The target is a DUF5615 domain-containing protein from Nitrososphaerota.

Target sequence: MKKKYMTDAHLSGLAKELKAKGIDCETVHRRMRGNDDSSVKISDPEIVKFLSGKKGLTLITLDSELAEYCAQLHIPCIRVQDIVASYIDLSL

Starting minibinder: SEEFERIKREFRRIMRDYAREYRRIMREKDRRERRRKLKELYKKYVEKLEEVEEKLEELIEEGDEEEEEEKEELLEPIIFVIVVLNYTIRNN

Structure prediction before any mutation:
């Protein structure tokens, strides 16, 4: 099963590059609102609520507070600064 | 297959070694020196991971049916880390 990813708005360039390599990745605006208009922010509670109802969807973020919020709620989240540490535990 | 098992072990070793070097670099208190060392680390490990990606892609082309899904599942995290590290090099 291929994993799906969602980035915060500041990582649209990363989302584009991941998509170019065949990885299912979109910004929060694309997945939640269907557009690329980041001028209207999506709140952390909205993002968390959206992720709670989805299987196989992981958040990628630069925001340490959002990442910690996700961790407390057991929502899959990768902080970009820590991405390699996340993959150490891939010894499945 | 033996080659696939070797590739998996190599990937895990590379990621473990990366994490150890990353932690060592993060102890550096001089921000400018730390940033320089991190950029060198990112470039070094992009190279190592690209070699693993190439080996795995060659194996996928050779051994068609057996373990094909598992090989493709391993390819995704390798590509993911390469893309993120390259993005980080360009944007820092």
């Amino acid at each position: 099963m291929k994993k799906k990813y969602m980035t915060d708005a500041h990582l649209s360039g990363l989302a584009k590059e991941l998509k170019a390599k065949g990885i299912d990745c979109e910004t929060v605006h694309r997945r939640m609102r269907g557009n690329d208009d980041s001028s209207v922010k999506i709140s952390d509670p909205e993002i968390v609520k959206f992720l709670s109802g989805k299987k196989g969807l992981t958040l990628i973020t630069l925001d340490s507070e959002l990442a910690e919020y996700c961790a407390q709620l057991h929502i899959p989240c990768i902080r970009v600064q820590d991405i390699v540490a996340s993959y150490i535990d891939l010894s499945l | 297959s033996e080659e696939f098992e070797r590739i998996k072990r190599e990937f895990r070793r590379i990621m473990r070694d990366y994490a150890r070097e990353y932690r060592r670099i993060m102890r550096e208190k001089d921000r400018r020196e730390r940033r320089r060392k991190l950029k060198e680390l990112y470039k070094k490990y992009v190279e190592k991971l690209e070699e693993v990606e190439e080996k795995l892609e060659e194996l996928i082309e050779e051994g068609d049916e057996e373990e094909e899904e598992e090989k493709e599942e391993l390819l995704e995290p390798i590509i993911f880390v390469i893309v993120v590290l390259n993005y980080t090099i360009r944007n820092n």

All structures and binding effects below are predicted by computation, and none has been measured.

The first variant is Y22->K + T88->N. Binder Y22 hydrogen-bonds to the backbone of target Q81, while T88 has no stable partner. Against the starting design, the predicted advantage goes to the variant by a wide margin, and it becomes the baseline. Neither new side chain holds a steady contact, so the gain may be indirect. Binder Y18 picks up target I88, binder E53 forms a salt bridge with target K21, and binder E76 hydrogen-bonds to target Y5, though some hydrophobic contacts disappear.

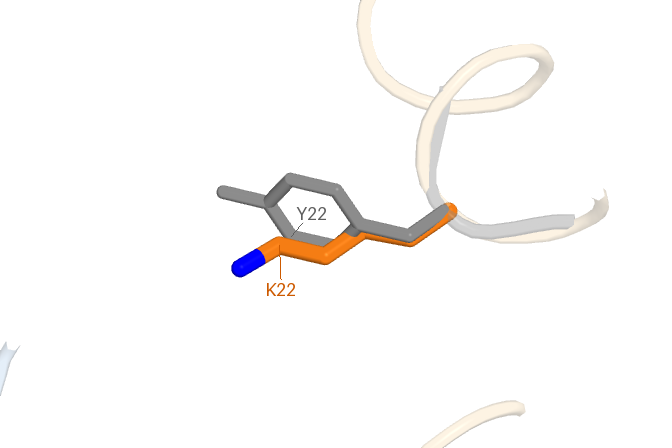
Y22->K, with the old binder overlaid on the new pose and no target residue near enough to draw; close-ups show old side chains in gray, new ones in orange and target residues in blue. Only one of the repeated predictions is pictured each time, with dashes for its possible hydrogen bonds; the text counts only contacts that most of the models share.

E76->N + V84->M + R90->I changes three contacts on helix 3. Binder E76 pairs with target K3 and touches Y5 and I23, binder V84 sits against target I83 and V84, and binder R90 pairs with target E17. Relative to the baseline, the modelled association is much weaker. No reliable pose emerges. Removing both salt bridges is a plausible cause, but the methionine could contribute too.

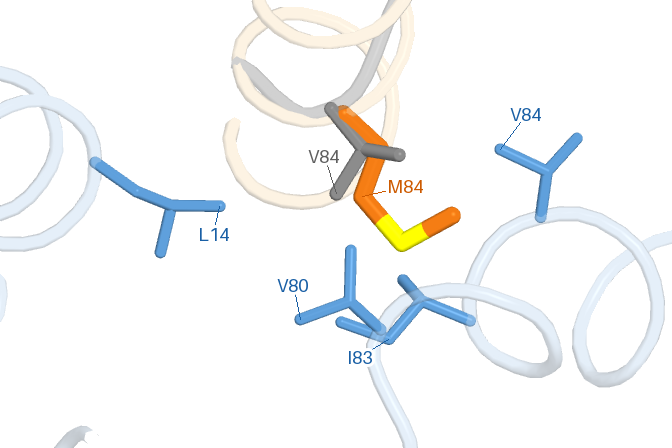
V84->M overlaid on the baseline pose, beside target L14, V80, I83 and V84.

In R12->K + M15->L + V84->I, binder R12 starts out grazing target S91, M15 rests on target I88, and V84 meets target I83 and V84. This makes for a far worse predicted binder. Binder K12 hydrogen-bonds to the target L90 backbone, L15 covers target V84, Y87 and I88, and I84 reaches target L14, V80 and I83. Binder Y18 and A19 leave target I88, but these contacts hardly explain so large a drop.

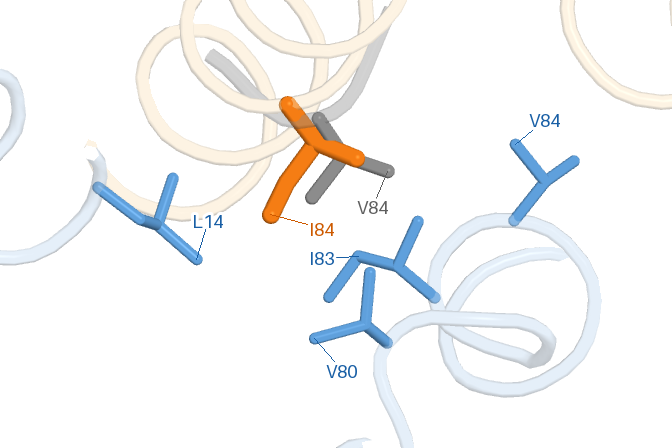
V84->I with target L14, V80, I83 and V84.

R12->K + P77->S alters the arginine skimming target S91 and the helix 3 proline lying against target Y87. The baseline has the advantage in predicted binding. Binder K12 only brushes target L92, and S77 keeps the proline's partner. The pose moves and the salt bridge to target K21 is lost, so the cost may lie in the overall fit.

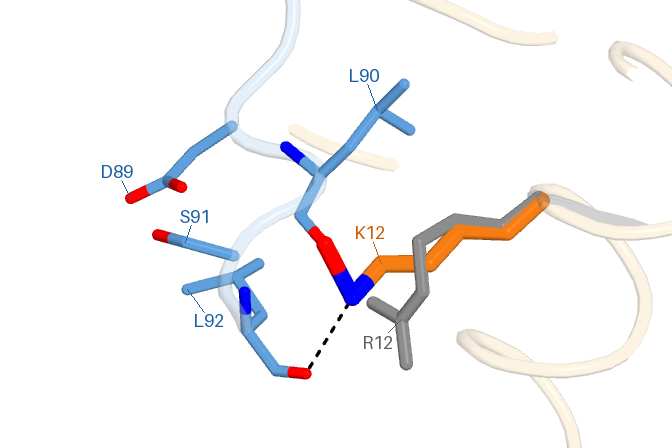
R12->K near target D89, L90, S91 and L92, with the old binder overlaid on the new pose.

Next is V81->W + N86->H. Binder V81 nestles against target V84 and Y87, and N86 just reaches target E17. The computed association weakens sharply. Binder W81 contacts target I83 and Y87, H86 finds no lasting partner, and the pose shifts again. Tryptophan may be too bulky to sit against this target helix without displacing the binder.

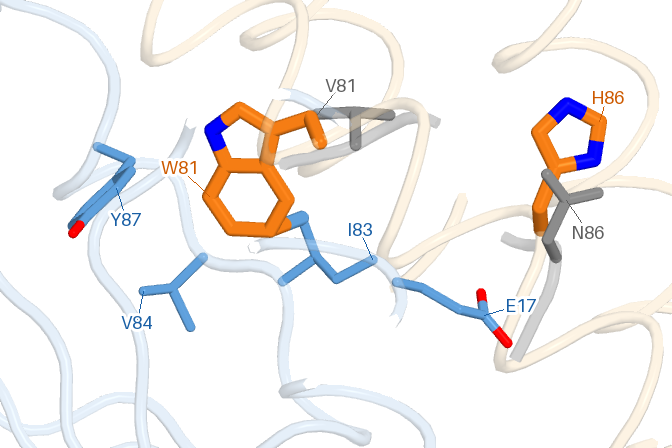
V81->W + N86->H with target E17, I83, V84 and Y87.

A19->L + E76->D + V81->A involves binder A19 on target I88, E76 on target K3, Y5 and I23, and V81 on target V84 and Y87. The result is predicted to be a much poorer binder. Binder L19 meets target V84 and A85, D76 only grazes target K3 and I23, and A81 loses steady contact. Aspartate keeps the charge but apparently lacks the reach, and alanine may leave a gap.

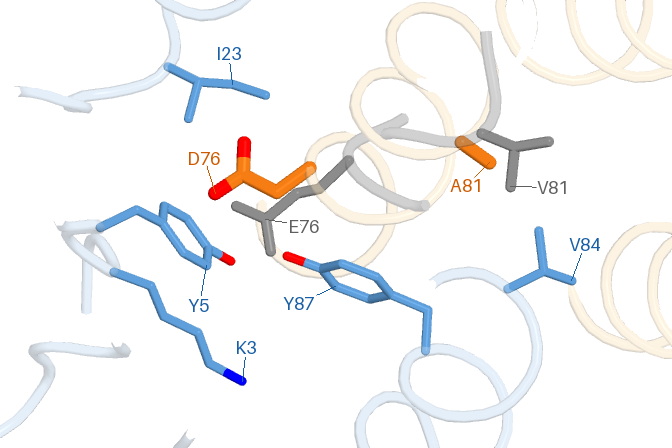
E76->D + V81->A with target K3, Y5, I23, V84 and Y87.

P77->A + Y87->A trims binder P77, which touches target Y87, and the binder's own Y87, which covers target L11, L14 and V80. In predicted binding, it is about a tie with the baseline. Binder A77 keeps its partner, A87 has none, and binder F11 gains target Y87. The binder's tyrosine seems less important here than its contacts suggest.

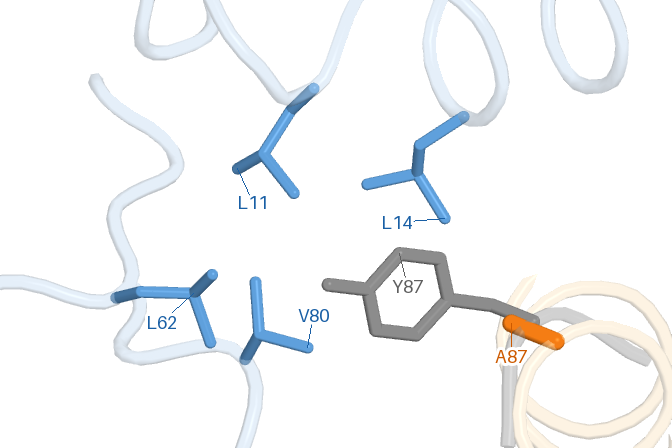
Binder Y87->A with target L11, L14, L62 and V80.

F80->L + V81->I + V84->I reshapes the middle of helix 3. Binder F80 contacts target Y5, L18, I23, I60 and I83, V81 contacts target V84 and Y87, and V84 contacts target I83 and V84. Relative to the baseline, the predicted association strengthens, and all three mutations carry forward.

Binder L80 retains target Y5, L18 and I23, I81 lies on target I83 and Y87, and I84 spans target L14, V80 and I83. Helix 1 gives up target I88, while binder K22 now hydrogen-bonds to the target Q81 backbone. A smaller side chain at 80 beside two larger ones may fit this hydrophobic surface more evenly, though no single mutation can take the credit.

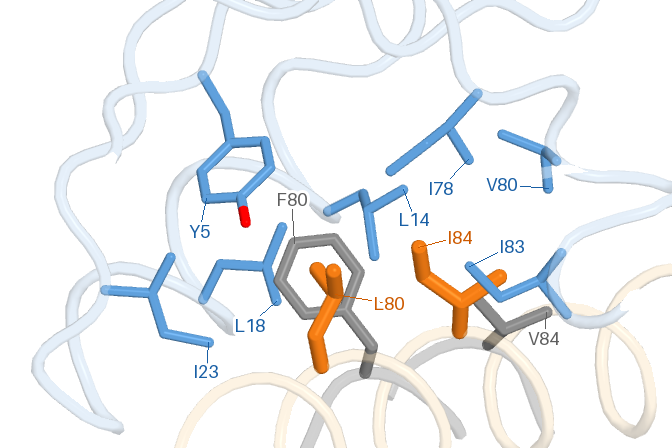
F80->L + V84->I with target Y5, L14, L18, I23, I78, V80 and I83.

With Y18->R + E76->I, the starting contacts are binder Y18 on target V84 and binder E76 lightly touching target K2, K3, Y5 and I23. This makes for a far worse binder in the prediction. The complex has no dependable pose. Putting a charge against valine and removing an acid near two lysines could both be costly.

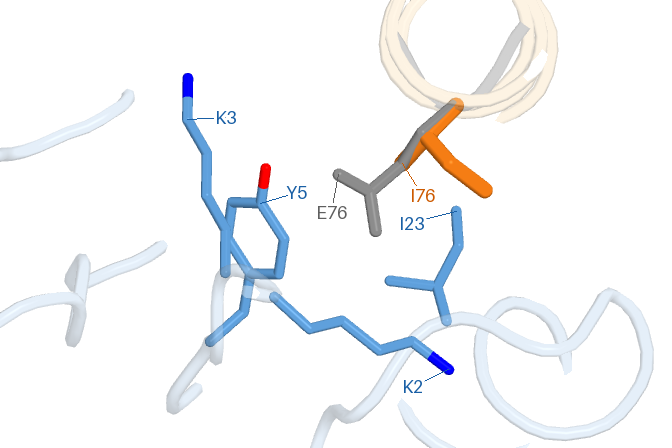
E76->I overlaid on the baseline pose, near target K2, K3, Y5 and I23.

M15->L + P77->S + I81->V changes binder residues resting on target V84, on target Y87, and on target I83 and Y87, respectively. Neither variant nor baseline has a clear predicted edge. Binder L15 adds target Y87 and I88, S77 hydrogen-bonds to target Y87, and V81 keeps only target I83. Small gains and losses may cancel.

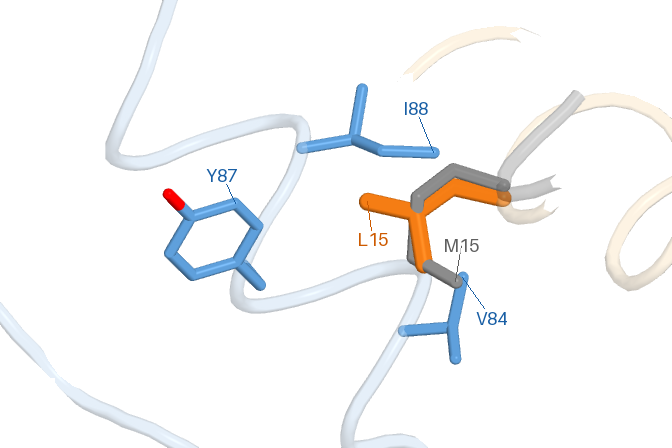
M15->L with target V84, Y87 and I88.

In L80->T + I81->L, binder L80 begins on target Y5, L18 and I23, and I81 on target I83 and Y87. The modelled association becomes far weaker. Binder T80 holds only target L18, and L81 only target I83. Valine at 81 lost the same contact in a variant that tied, which points toward threonine being too short and polar for the patch at 80.

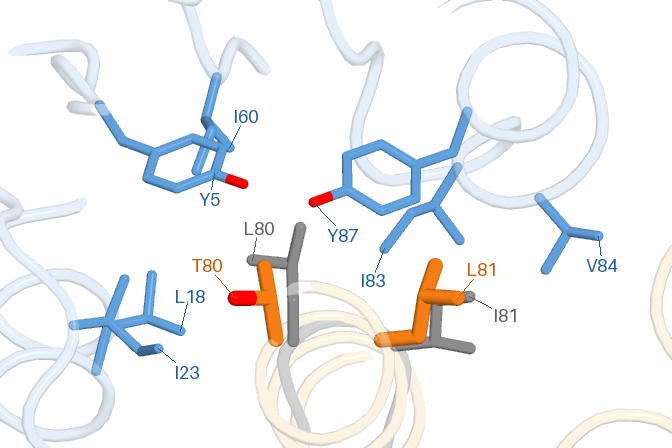
L80->T + I81->L with target Y5, L18, I23, I60, I83, V84 and Y87.

Y42->I + Y87->N replaces two binder tyrosines: Y42 on helix 2 skims target Q81, and Y87 covers target L11, L14 and V80. The pair makes for a worse predicted binder. Binder I42 has no steady contact, and N87 keeps only target L14. Since alanine at 87 was tolerated earlier, the trouble may be a polar amide on a greasy surface, or the change at 42.

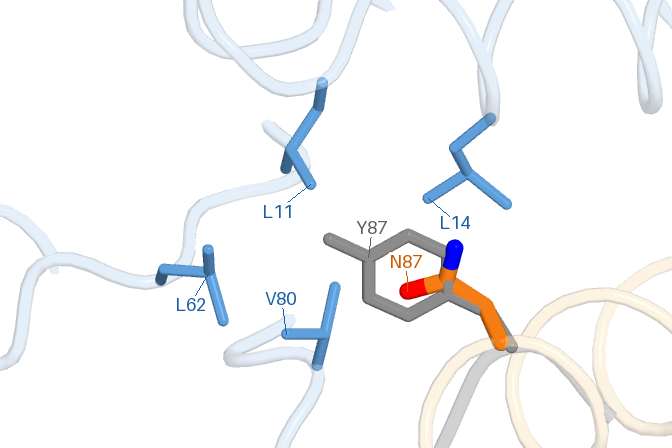
Binder Y87->N with target L11, L14, L62 and V80.

R12->K + D17->E swaps two helix 1 residues that have no stable target partner in this baseline. Predicted binding comes out about level. The replacements keep their charges and also stay off the target, which probably explains why.

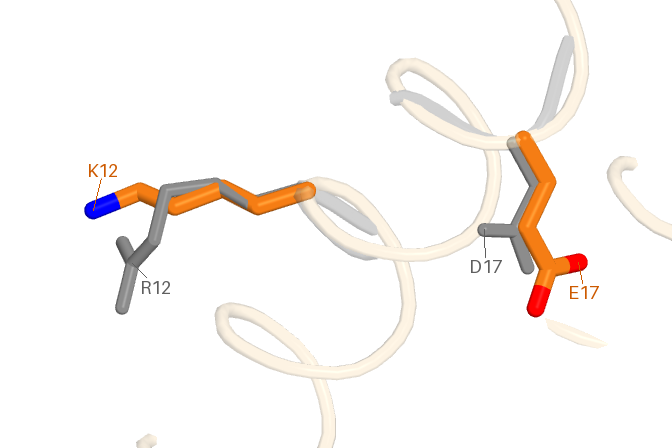
R12->K + D17->E, with no target residue near enough to draw.

P77->S + I79->A + I81->V affects binder P77 on target Y87, I79 on target K21 and I23, and I81 on target I83 and Y87. The computed association is essentially unaltered. Binder S77 again hydrogen-bonds to target Y87, A79 only grazes the old partners, and V81 keeps target I83. New contacts from binder E76 to target K2 and binder V83 to target K21 may compensate.

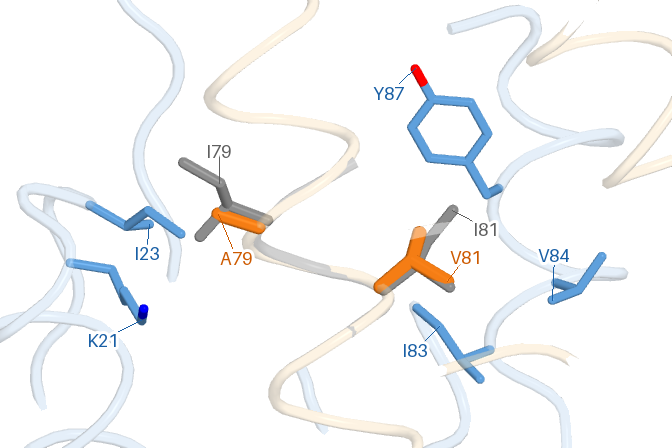
I81->V + I79->A with target K21, I23, I83, V84 and Y87.

In F11->L + I81->V + R90->K, binder F11 starts on target Y87, I81 on target I83 and Y87, and R90 in a salt bridge with target E17. The prediction is a much worse binder. Binder L11 and V81 keep those partners, but K90 hardly reaches the glutamate. With valine at 81 present in two ties, suspicion falls on the lost salt bridge or the missing aromatic ring at 11.

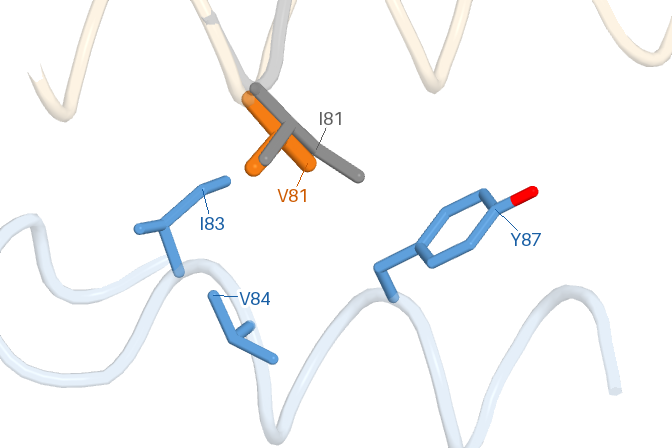
I81->V with target I83, V84 and Y87.

R12->K + I79->A combines a binder position that is off the target with one lying against target K21 and I23. It roughly ties the baseline in predicted binding. Binder K12 stays free, A79 brushes target I23, and binder V83 gains target E17 and K21. Bulk at 79 again looks dispensable.

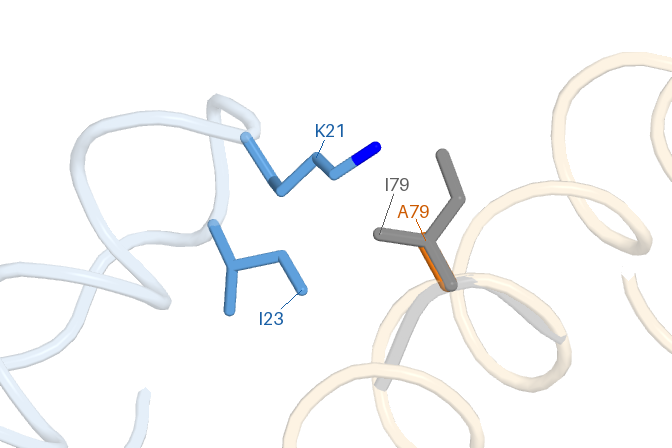
I79->A with target K21 and I23.

For M15->L + I84->L, binder M15 begins on target V84, and I84 on target L14, V80 and I83. The modelled association stays about the same. Binder L15 adds target Y87 and I88, and L84 adds target L18. Both sites appear to accept similar aliphatic side chains, with no evident reward for the extra contacts.

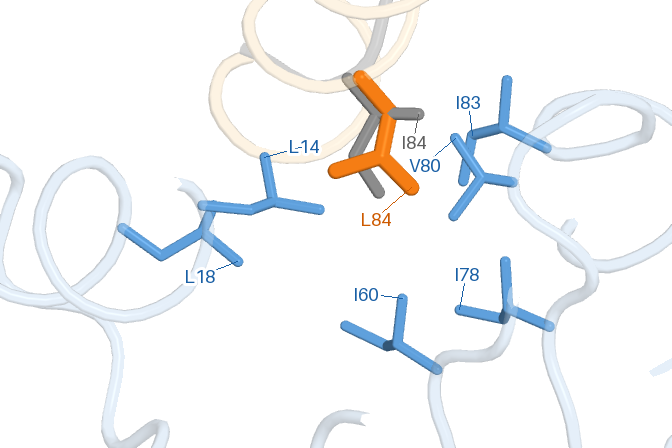
I84->L with target L14, L18, I60, I78, V80 and I83.

K22->Y + E76->W + L80->Y introduces three aromatics. Binder K22 engages the target Q81 backbone and pairs with target D82, E76 skims target K2, K3, Y5 and I23, and L80 sits on target Y5, L18 and I23. This makes for a far poorer predicted binder. Binder Y22 only grazes target Q81, W76 touches target I23, and Y80 trades the leucine's partners for target I78. Lost charge pairing and a hydroxyl in a hydrophobic site could both matter.

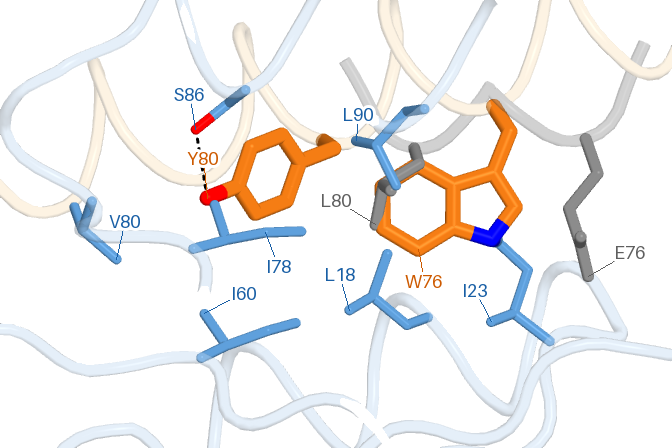
L80->Y + E76->W with target L18, I23, I60, I78, V80, S86 and L90.

I79->M + N88->R changes binder I79, which leans on target K21 and I23, and N88, which now hydrogen-bonds to the target V80 backbone. The predicted advantage goes to the baseline. Binder M79 only brushes the old partners, and R88 lies against target V80 and Q81 without the hydrogen bond. Alanine at 79 was tolerated despite similarly light contact, so the arginine is the likelier cause.

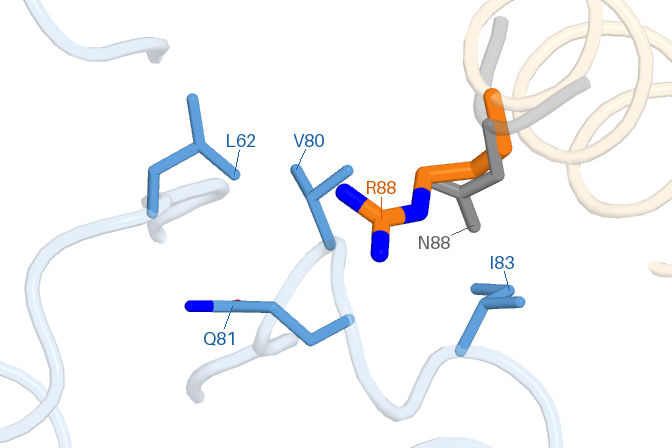
N88->R with target L62, V80, Q81 and I83.

The best design overall carries Y22->K + F80->L + V81->I + V84->I + T88->N. It has a confidently modelled interface and is predicted to bind far better than the start.

Final sequence: SEEFERIKREFRRIMRDYAREKRRIMREKDRRERRRKLKELYKKYVEKLEEVEEKLEELIEEGDEEEEEEKEELLEPIILIIVILNYNIRNN

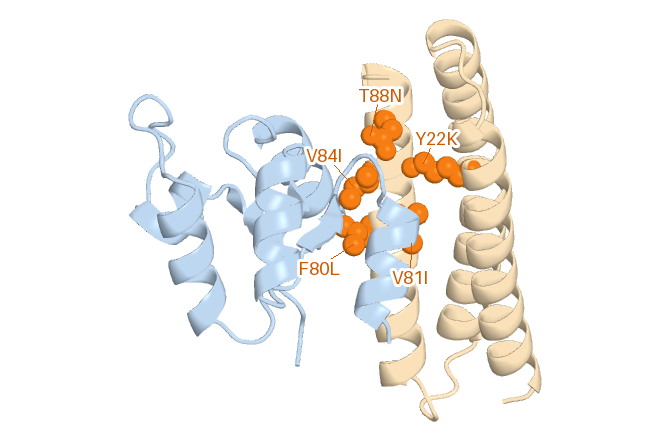
The final complex, with the target in pale blue, the binder in pale orange and the side chains that differ from the start as orange spheres.

For this target, the predictions favor a helix presenting medium-sized aliphatic side chains: leucine at binder 80 against target Y5, L18 and I23, isoleucine or valine at 81 against target I83, and isoleucine or leucine at 84 against target L14, V80 and I83. Binder F11, M15 and Y18 add hydrophobic cover over target V84 and Y87.

Around that core, they favor binder K22 for target Q81 and D82, N88 for the target V80 backbone, R90 for target E17, and E76 near target K2 and K3. Binder positions 12, 17 and 77 tolerate modest changes in some combinations, and 79 accepts alanine.

The changes to avoid are threonine or tyrosine at binder 80, tryptophan or alanine at 81, asparagine at 87, arginine at 18 or 88, and replacement of E76 or R90. Each was tried alongside other mutations, so these remain inferences from predicted binding.